# A nanobody at the surface of a DUF2155 protein

The target is a DUF2155 domain-containing protein from Rhodobacterales: MRRAALAALLVIATGATAQQKAESGPGAMLRGLDKVSGQTLDVEIRNGQTETVFGLDVALGDCRYPAENPTGDAFAYLTIWEQGKAQQLFDGWMVATSPALNALDHARYDVWVIRCMTP

The starting binder is a 120-residue nanobody (VHH): QVQLVESGGGLVQAGGSLRLSCAASGFTGIIILMGWYRQAPGKQRELVAAISSDGFTFYADFVEGRFTISRGNAKNTVYLQMNSLSVEDTAVYYCATTALSSSGRIRFYWGQGTQVTVSS

Modelled complex:
Amino acid sequence: MRRAALAALLVIATGATAQQKAESGPGAMLRGLDKVSGQTLDVEIRNGQTETVFGLDVALGDCRYPAENPTGDAFAYLTIWEQGKAQQLFDGWMVATSPALNALDHARYDVWVIRCMTP
Amino acid sequence: QVQLVESGGGLVQAGGSLRLSCAASGFTGIIILMGWYRQAPGKQRELVAAISSDGFTFYADFVEGRFTISRGNAKNTVYLQMNSLSVEDTAVYYCATTALSSSGRIRFYWGQGTQVTVSS
């Protein structure tokens, strides 16, 4: 993989198939923030399950990680609701290495992915 | 204004191939993930394949090596090469993108979809 990706500058420039596999893990570690209290909470969620994170319900669809470096990044498919409201706040992929703060568009709460669980 | 435009859908015989394309425009932030979802009549929308800006690829299990996702040189275009198509691949295929705005918020966008029909 490295050599196919690397003949480095040249391979990248030629568009060679230097793709790297991201494998599915059984779940994810997420971190929630309550901006009012300043408290944080780490939550493990398995694929297909929903957990409460402060005033939010957070469902995990899948978590993908680099096969060759499982802690190097994480991609989590999340669906998030505020409790007591029917409309979703978020439905999509979050990325652990994103430099984002306030990733969730919510005045009080935030949630982001820390890492995938690995088998 | 963010737009995702799919193309390449159509009617194809079982065992055949199609190549879907999606072009993204109007982004002011960073595109970090692009991918394809599909929805067959009476079914929920499901992931087919996705690719990150760093080149990591995701495939649904039902793909079974038949499809290949790739990004174009401009990094705002994604392709799905679909080979060995079967009737069960008939669906509307949607392009989707996760982007990071300049304010650090994560946004996701969907295209309008392109129909793929596989005849037996």

The site on the target combines strands and loops. The strands supply Arg64, Phe75, Tyr77 and the stretch from Phe90 to Val95, while the loops supply Gln19 to Ala22, Pro66, Asp73, Thr97, Leu101 to Ala103 and Asp105. Numbering runs sequentially along each chain and follows no antibody scheme.

Every complex here is a computed model, and every binding outcome is predicted rather than measured. Each candidate is made from, and compared with, the working design, meaning the best so far. At first this is the starting nanobody, which the model cannot place reliably on the target.

## The CDR3 and CDR2 loops

F108L, in CDR3, reduces predicted binding. The edit trades an aromatic ring for a smaller, branched side chain, but neither version has a trustworthy position on the target, so contacts cannot explain the result.

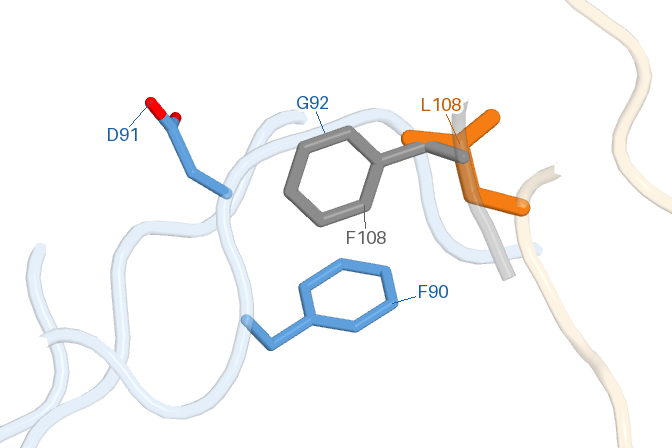
F108L near target Phe90, Asp91 and Gly92, with the old side chain gray, the new one orange and target residues blue. Dashes in these pictures mark polar contacts in a single prediction; the text goes by what most predictions agree on, which may be fewer bonds.

S52D+T98N is disfavored by the calculation. It puts a negative charge in CDR2 and swaps a hydroxyl for an amide in CDR3. The complex remains uncertain, and the effects of the two edits cannot be separated. The starting design stays.

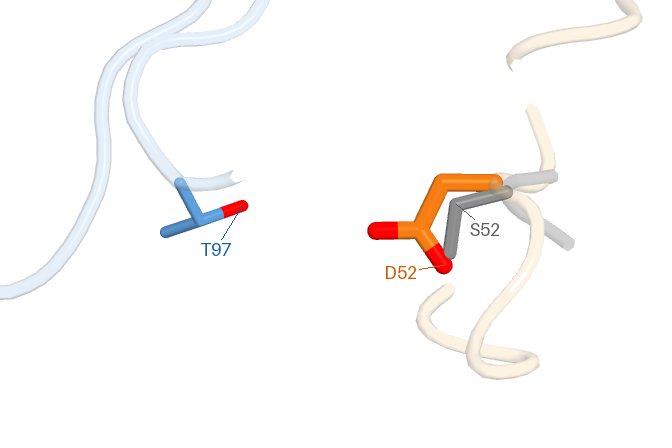
S52D near target Thr97, with the old binder laid onto the new pose.

I106Q, in CDR3, improves predicted binding greatly. The nanobody now takes a defined position, with its Gln106 lying against target Met94 and Val95. The side chain hydrogen-bonds to the backbone of target Val95, and the main chain bonds to that of target Ala103. An amide can satisfy an exposed backbone group as isoleucine cannot, which plausibly anchors the loop. This candidate becomes the working design.

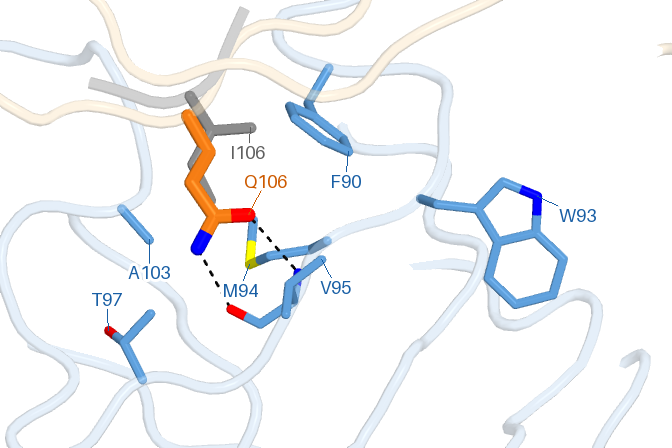
I106Q among target Met94, Val95 and Ala103.

With S52W+F56M, both in CDR2, predicted binding falls sharply. In the working design, binder Ser52 touches target Phe75, and binder Phe56 rests on target Gln20, Pro66 and Phe75. The candidate has no dependable placement. A tryptophan may be too large for the space a serine occupies, although the methionine could also contribute. Neither edit is kept.

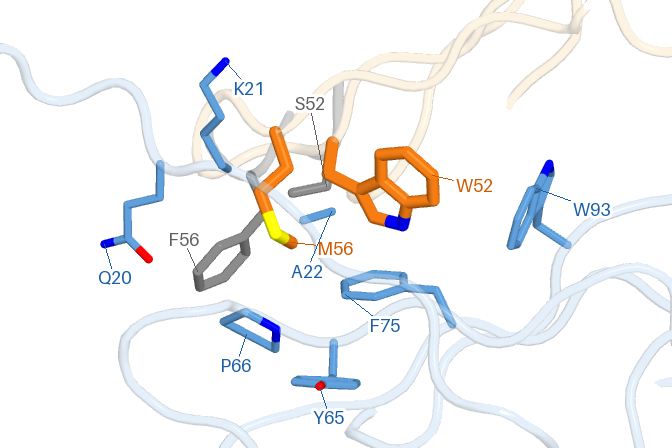
S52W+F56M near target Gln20, Pro66, Phe75 and Trp93.

The calculation strongly disfavors F56Y+Q106I. Binder Tyr56 keeps the phenylalanine's partners and adds a hydrogen bond to target Glu68. Binder Ile106 retains the main-chain bond to target Ala103, but leaves target Met94 and Val95 for Phe90 and Ala103. Binder Tyr37 also loses its packing with target Trp93, and binder Phe108 with target Asp91. Losing the glutamine is the likely cost, though this pair does not isolate it.

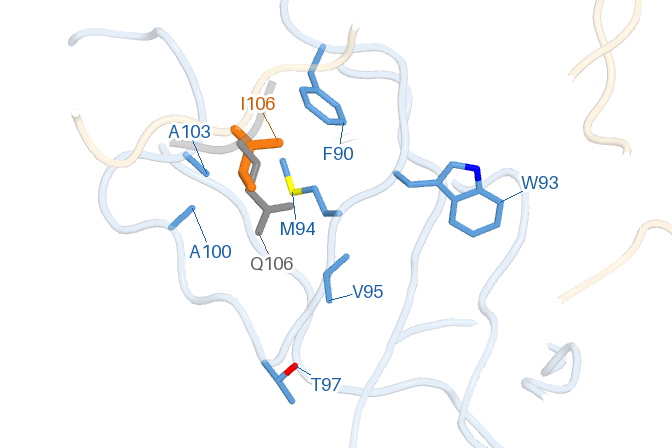
Q106I beside target Phe90, Met94, Val95 and Ala103.

## CDR1 and CDR2 around target Val95 and Phe75

I32L, in CDR1, brings a large drop in predicted binding. Binder Ile32 leans on target Val95, whereas leucine finds no lasting partner and the nanobody shifts. Binder Leu33 leaves target Phe75 and Trp93, and framework Tyr37 moves from target Tyr77 to Leu101. Binder Gln44 and Leu47 make new contacts, apparently without compensating. Even moving a branch point can matter, and isoleucine stays.

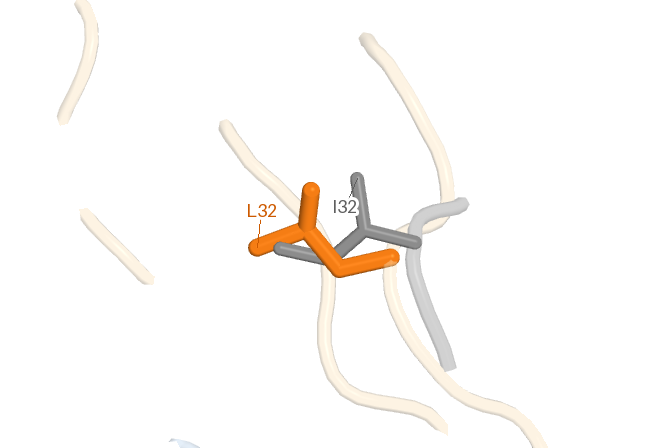
I32L, with the old binder laid onto the new pose and no target residue close enough to draw.

F56I improves predicted binding. The isoleucine keeps target Gln20 and Phe75, gives up Pro66 and reaches Ala22 and Asp73, while binder Leu33 gains contact with target Val95. A compact, branched side chain may settle between these target loops more easily than a flat ring. The edit joins I106Q in the working design.

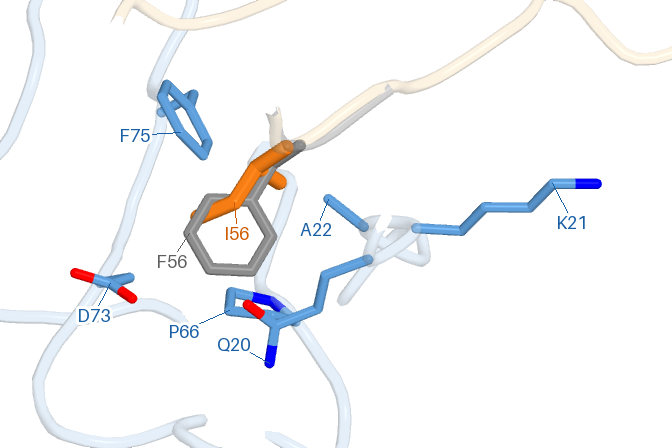
F56I among target Gln20, Ala22, Pro66, Asp73 and Phe75.

F58I, the same substitution two positions along, greatly reduces predicted binding. Binder Phe58 spans target Ala22, Arg64, Phe75 and Trp93, but isoleucine reaches only Arg64 and Phe75. Binder Ile56 picks up target Pro66 and binder Tyr59 picks up target Lys21, yet the ring's breadth seems to count for more on this aromatic patch. Phenylalanine is retained.

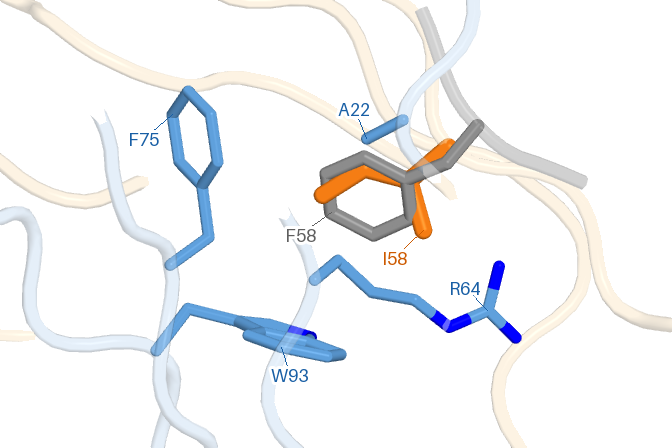
F58I against target Ala22, Arg64, Phe75 and Trp93.

I51Y, in CDR2, is heavily disfavored. Binder Ile51 only grazes target Gln19, and tyrosine meets it more fully. Binder Ile56 gains target Pro66, while binder Leu33 loses target Val95. These small exchanges do not account for so large a penalty; perhaps the ring disturbs the nanobody's own packing. The edit is dropped.

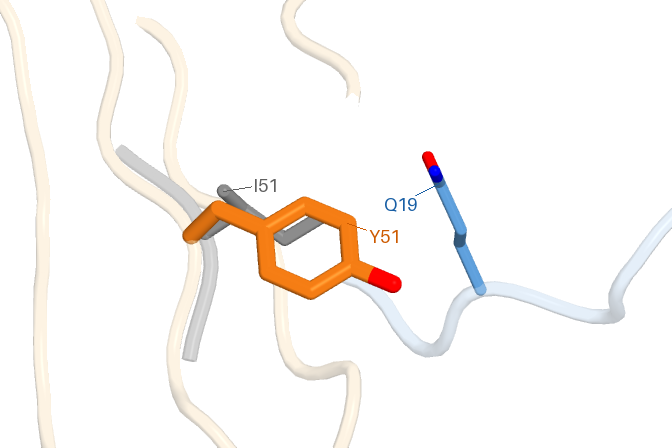
I51Y next to target Gln19.

For I51Y+S52Y, predicted binding is far below that of the working design. The model no longer finds a reliable complex, as it does with I51Y alone. That difference suggests a ring at binder position 52 crowds target Phe75, where serine fits. The working design is unchanged.

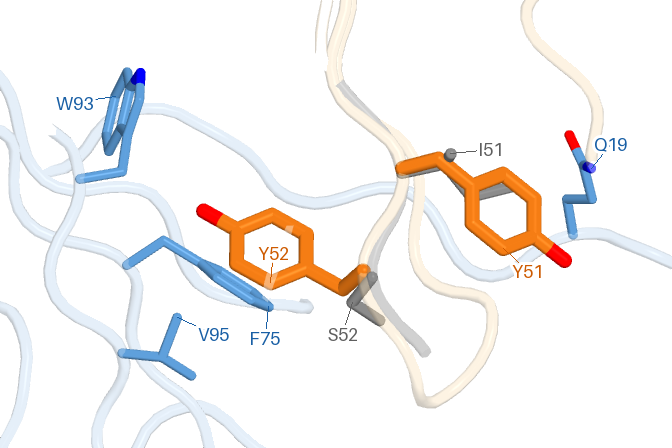
I51Y+S52Y laid onto the earlier design's pose, near target Gln19, Phe75 and Trp93.

S52G lowers predicted binding by a wide margin. Glycine removes the side chain that touches target Phe75 and makes the backbone more flexible, and the nanobody's placement becomes uncertain. Smallness alone therefore seems insufficient. Serine, which stays, may offer both a close fit and some restraint on CDR2.

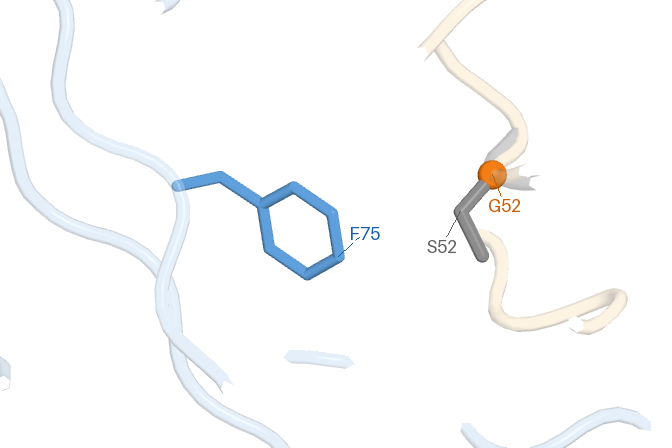
S52G laid onto the earlier design's pose, beside target Phe75.

I32Q is strongly disfavored by the calculation. Glutamine still touches target Val95, as isoleucine does, so the contacts leave the loss unexplained. Taken with I32L, it suggests that this position needs both the nonpolar character and the particular shape of isoleucine, which is kept.

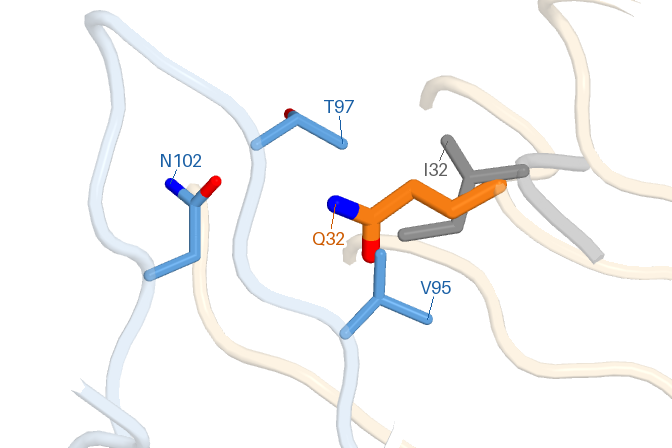
I32Q near target Val95, Thr97 and Asn102.

L33F, in CDR1, cuts predicted binding severely. Binder Leu33 nestles among target Phe75, Trp93 and Val95, and with phenylalanine there is no convincing complex. Aromatic neighbors do not guarantee room for another ring, and this one is probably too bulky. Leucine remains.

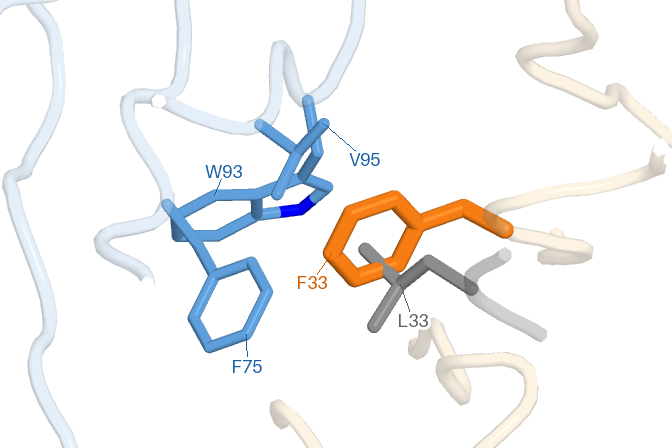
L33F among target Phe75, Trp93 and Val95.

## CDR1 and CDR3 along the target's Trp93 strand

I30S+F108Q leaves predicted binding essentially unchanged. Binder position 30 has no persistent target contact as either residue. Binder Phe108 lies on target Gly92 and Trp93, whereas glutamine lies on target Phe90 and Gly92 and hydrogen-bonds to the Trp93 backbone. Binder Arg105 also gains packing with target Asn102. The new bond may offset the lost ring, or the two edits may offset each other. The candidate is not adopted.

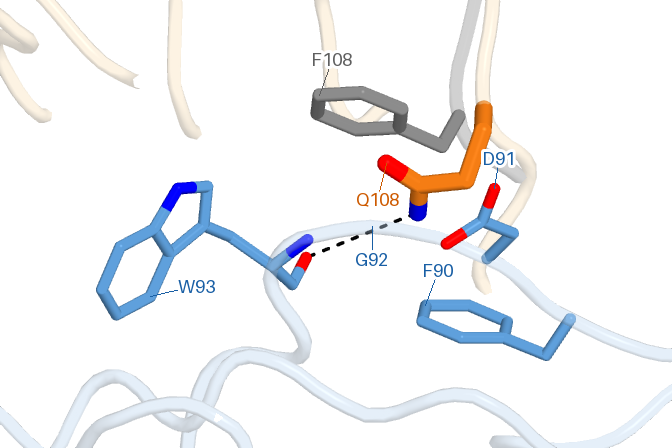
F108Q along target Phe90, Asp91, Gly92 and Trp93.

With L33Y, predicted binding is much reduced. The leucine's fit among target Phe75, Trp93 and Val95 again gives way to an uncertain complex. Tyrosine fares like phenylalanine, which points to the ring's size and shape as the shared difficulty. The edit is set aside.

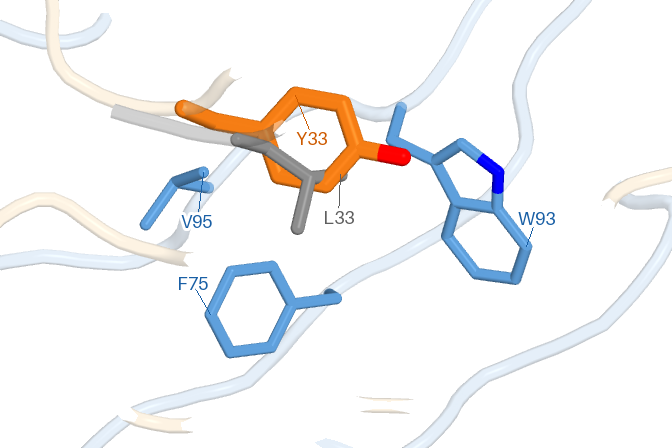
L33Y among target Phe75, Trp93 and Val95.

The calculation disfavors S103Y, in CDR3. Binder Ser103 brushes target Leu101 and Asn102, while tyrosine holds no steady contact, although binder Ile56 gains target Pro66. The larger side chain appears to add nothing at this edge of the site, and serine stays.

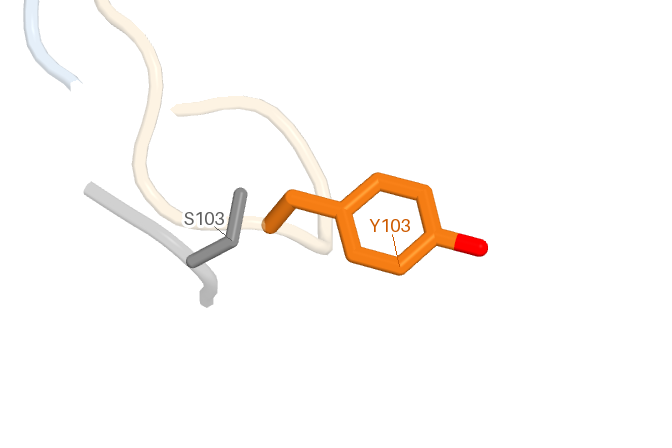
S103Y, with no target residue close enough to draw.

T98V produces a large loss in predicted binding. Binder Thr98 hydrogen-bonds to the backbone of target Trp93. Valine has nearly the same shape but carries a methyl in place of the hydroxyl, and the model can no longer seat the nanobody with confidence. So close a comparison suggests that the hydrogen bond matters, and threonine is retained.

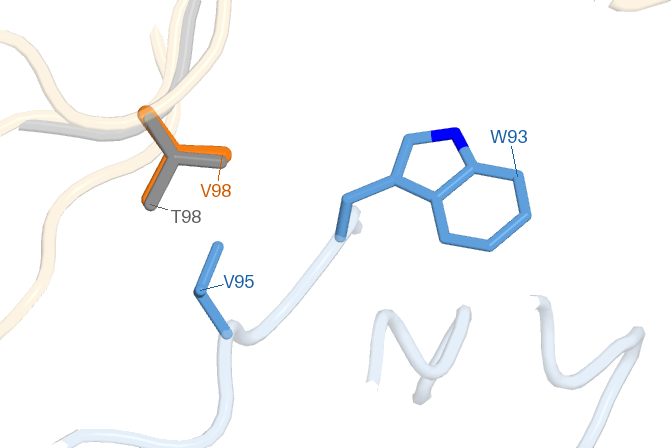
T98V laid onto the earlier design's pose, near target Trp93 and Val95.

Q106L is strongly disfavored. Leucine contacts target Phe90, Met94 and Ala103 and preserves the main-chain bond to Ala103, but cannot make the glutamine's bond to target Val95. Binder Leu33 also loses target Val95, and binder Ile56 exchanges target Asp73 for Pro66. As with isoleucine here, nonpolar packing seems a poor substitute for the amide, so glutamine stays.

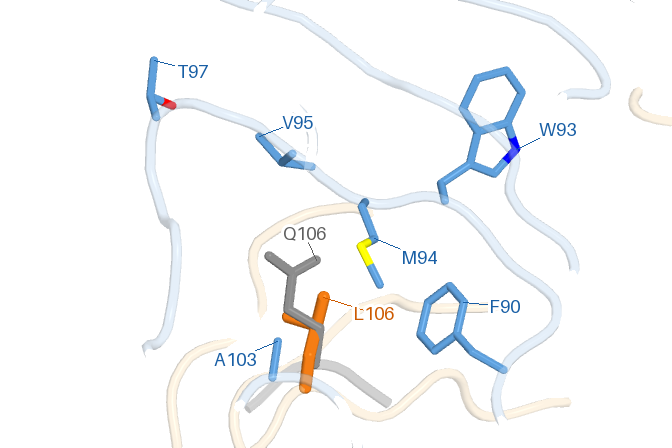
Q106L beside target Phe90, Met94, Val95 and Ala103.

I30S+A99I improves predicted binding. Neither position holds a steady target contact before or after, and binder Leu33 loses target Val95, so the contacts do not explain the gain. An effect on the shape of CDR1 or CDR3 is possible. Since neither edit is tested alone, the credit belongs to the pair, and both enter the working design.

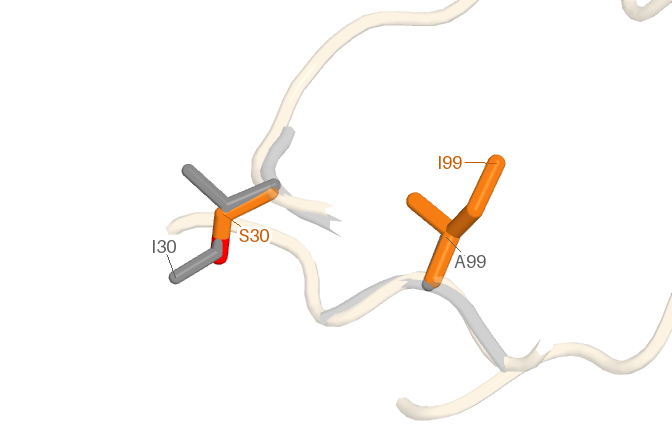
I30S+A99I, with no target residue close enough to draw.

## The whole interface

The best design overall carries I30S+F56I+A99I+I106Q: QVQLVESGGGLVQAGGSLRLSCAASGFTGSIILMGWYRQAPGKQRELVAAISSDGITFYADFVEGRFTISRGNAKNTVYLQMNSLSVEDTAVYYCATTILSSSGRQRFYWGQGTQVTVSS

Its predicted binding is far better than that of the start, and its interface is modeled with confidence.

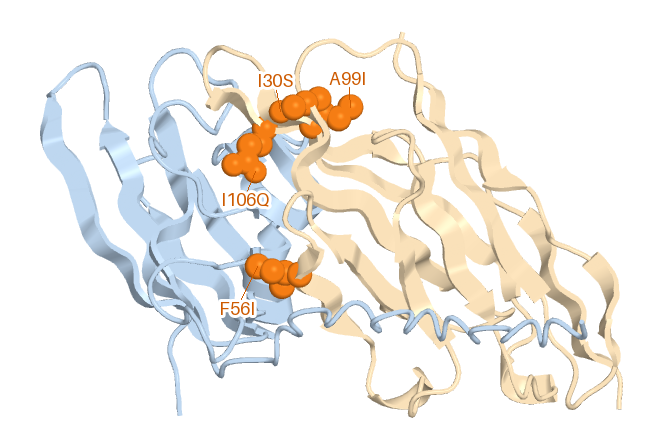
The final complex, with the target pale blue, the binder pale orange and side chains that differ from the start as orange spheres.

The predictions favor closely fitted side chains over target Phe75, Trp93 and Val95. On the binder, that means isoleucine at 32, leucine at 33, a small serine at 52, isoleucine in preference to phenylalanine at 56, and a phenylalanine ring at 58. They also favor polar groups that reach the target's strand backbone: the hydroxyl of binder Thr98 for target Trp93, and the amide of binder Gln106 for target Val95.

Other modeled contacts surround this center, though no edit tests them. Binder Tyr37 meets target Tyr77 and Trp93, the backbone of binder Thr57 pairs with target Gln20 and Ala22, and binder Arg105 and Arg107 form salt bridges with target Asp105. Binder Asp54 sits near target Asp73, a possible source of repulsion.

In the binder, the predictions argue against aromatic rings at 33, 51, 103 and probably 52, glycine at 52, leucine or glutamine at 32, and isoleucine at 58. At 98 and 106 they disfavor nonpolar replacements, even of similar size, that give up a hydrogen bond to the target's backbone.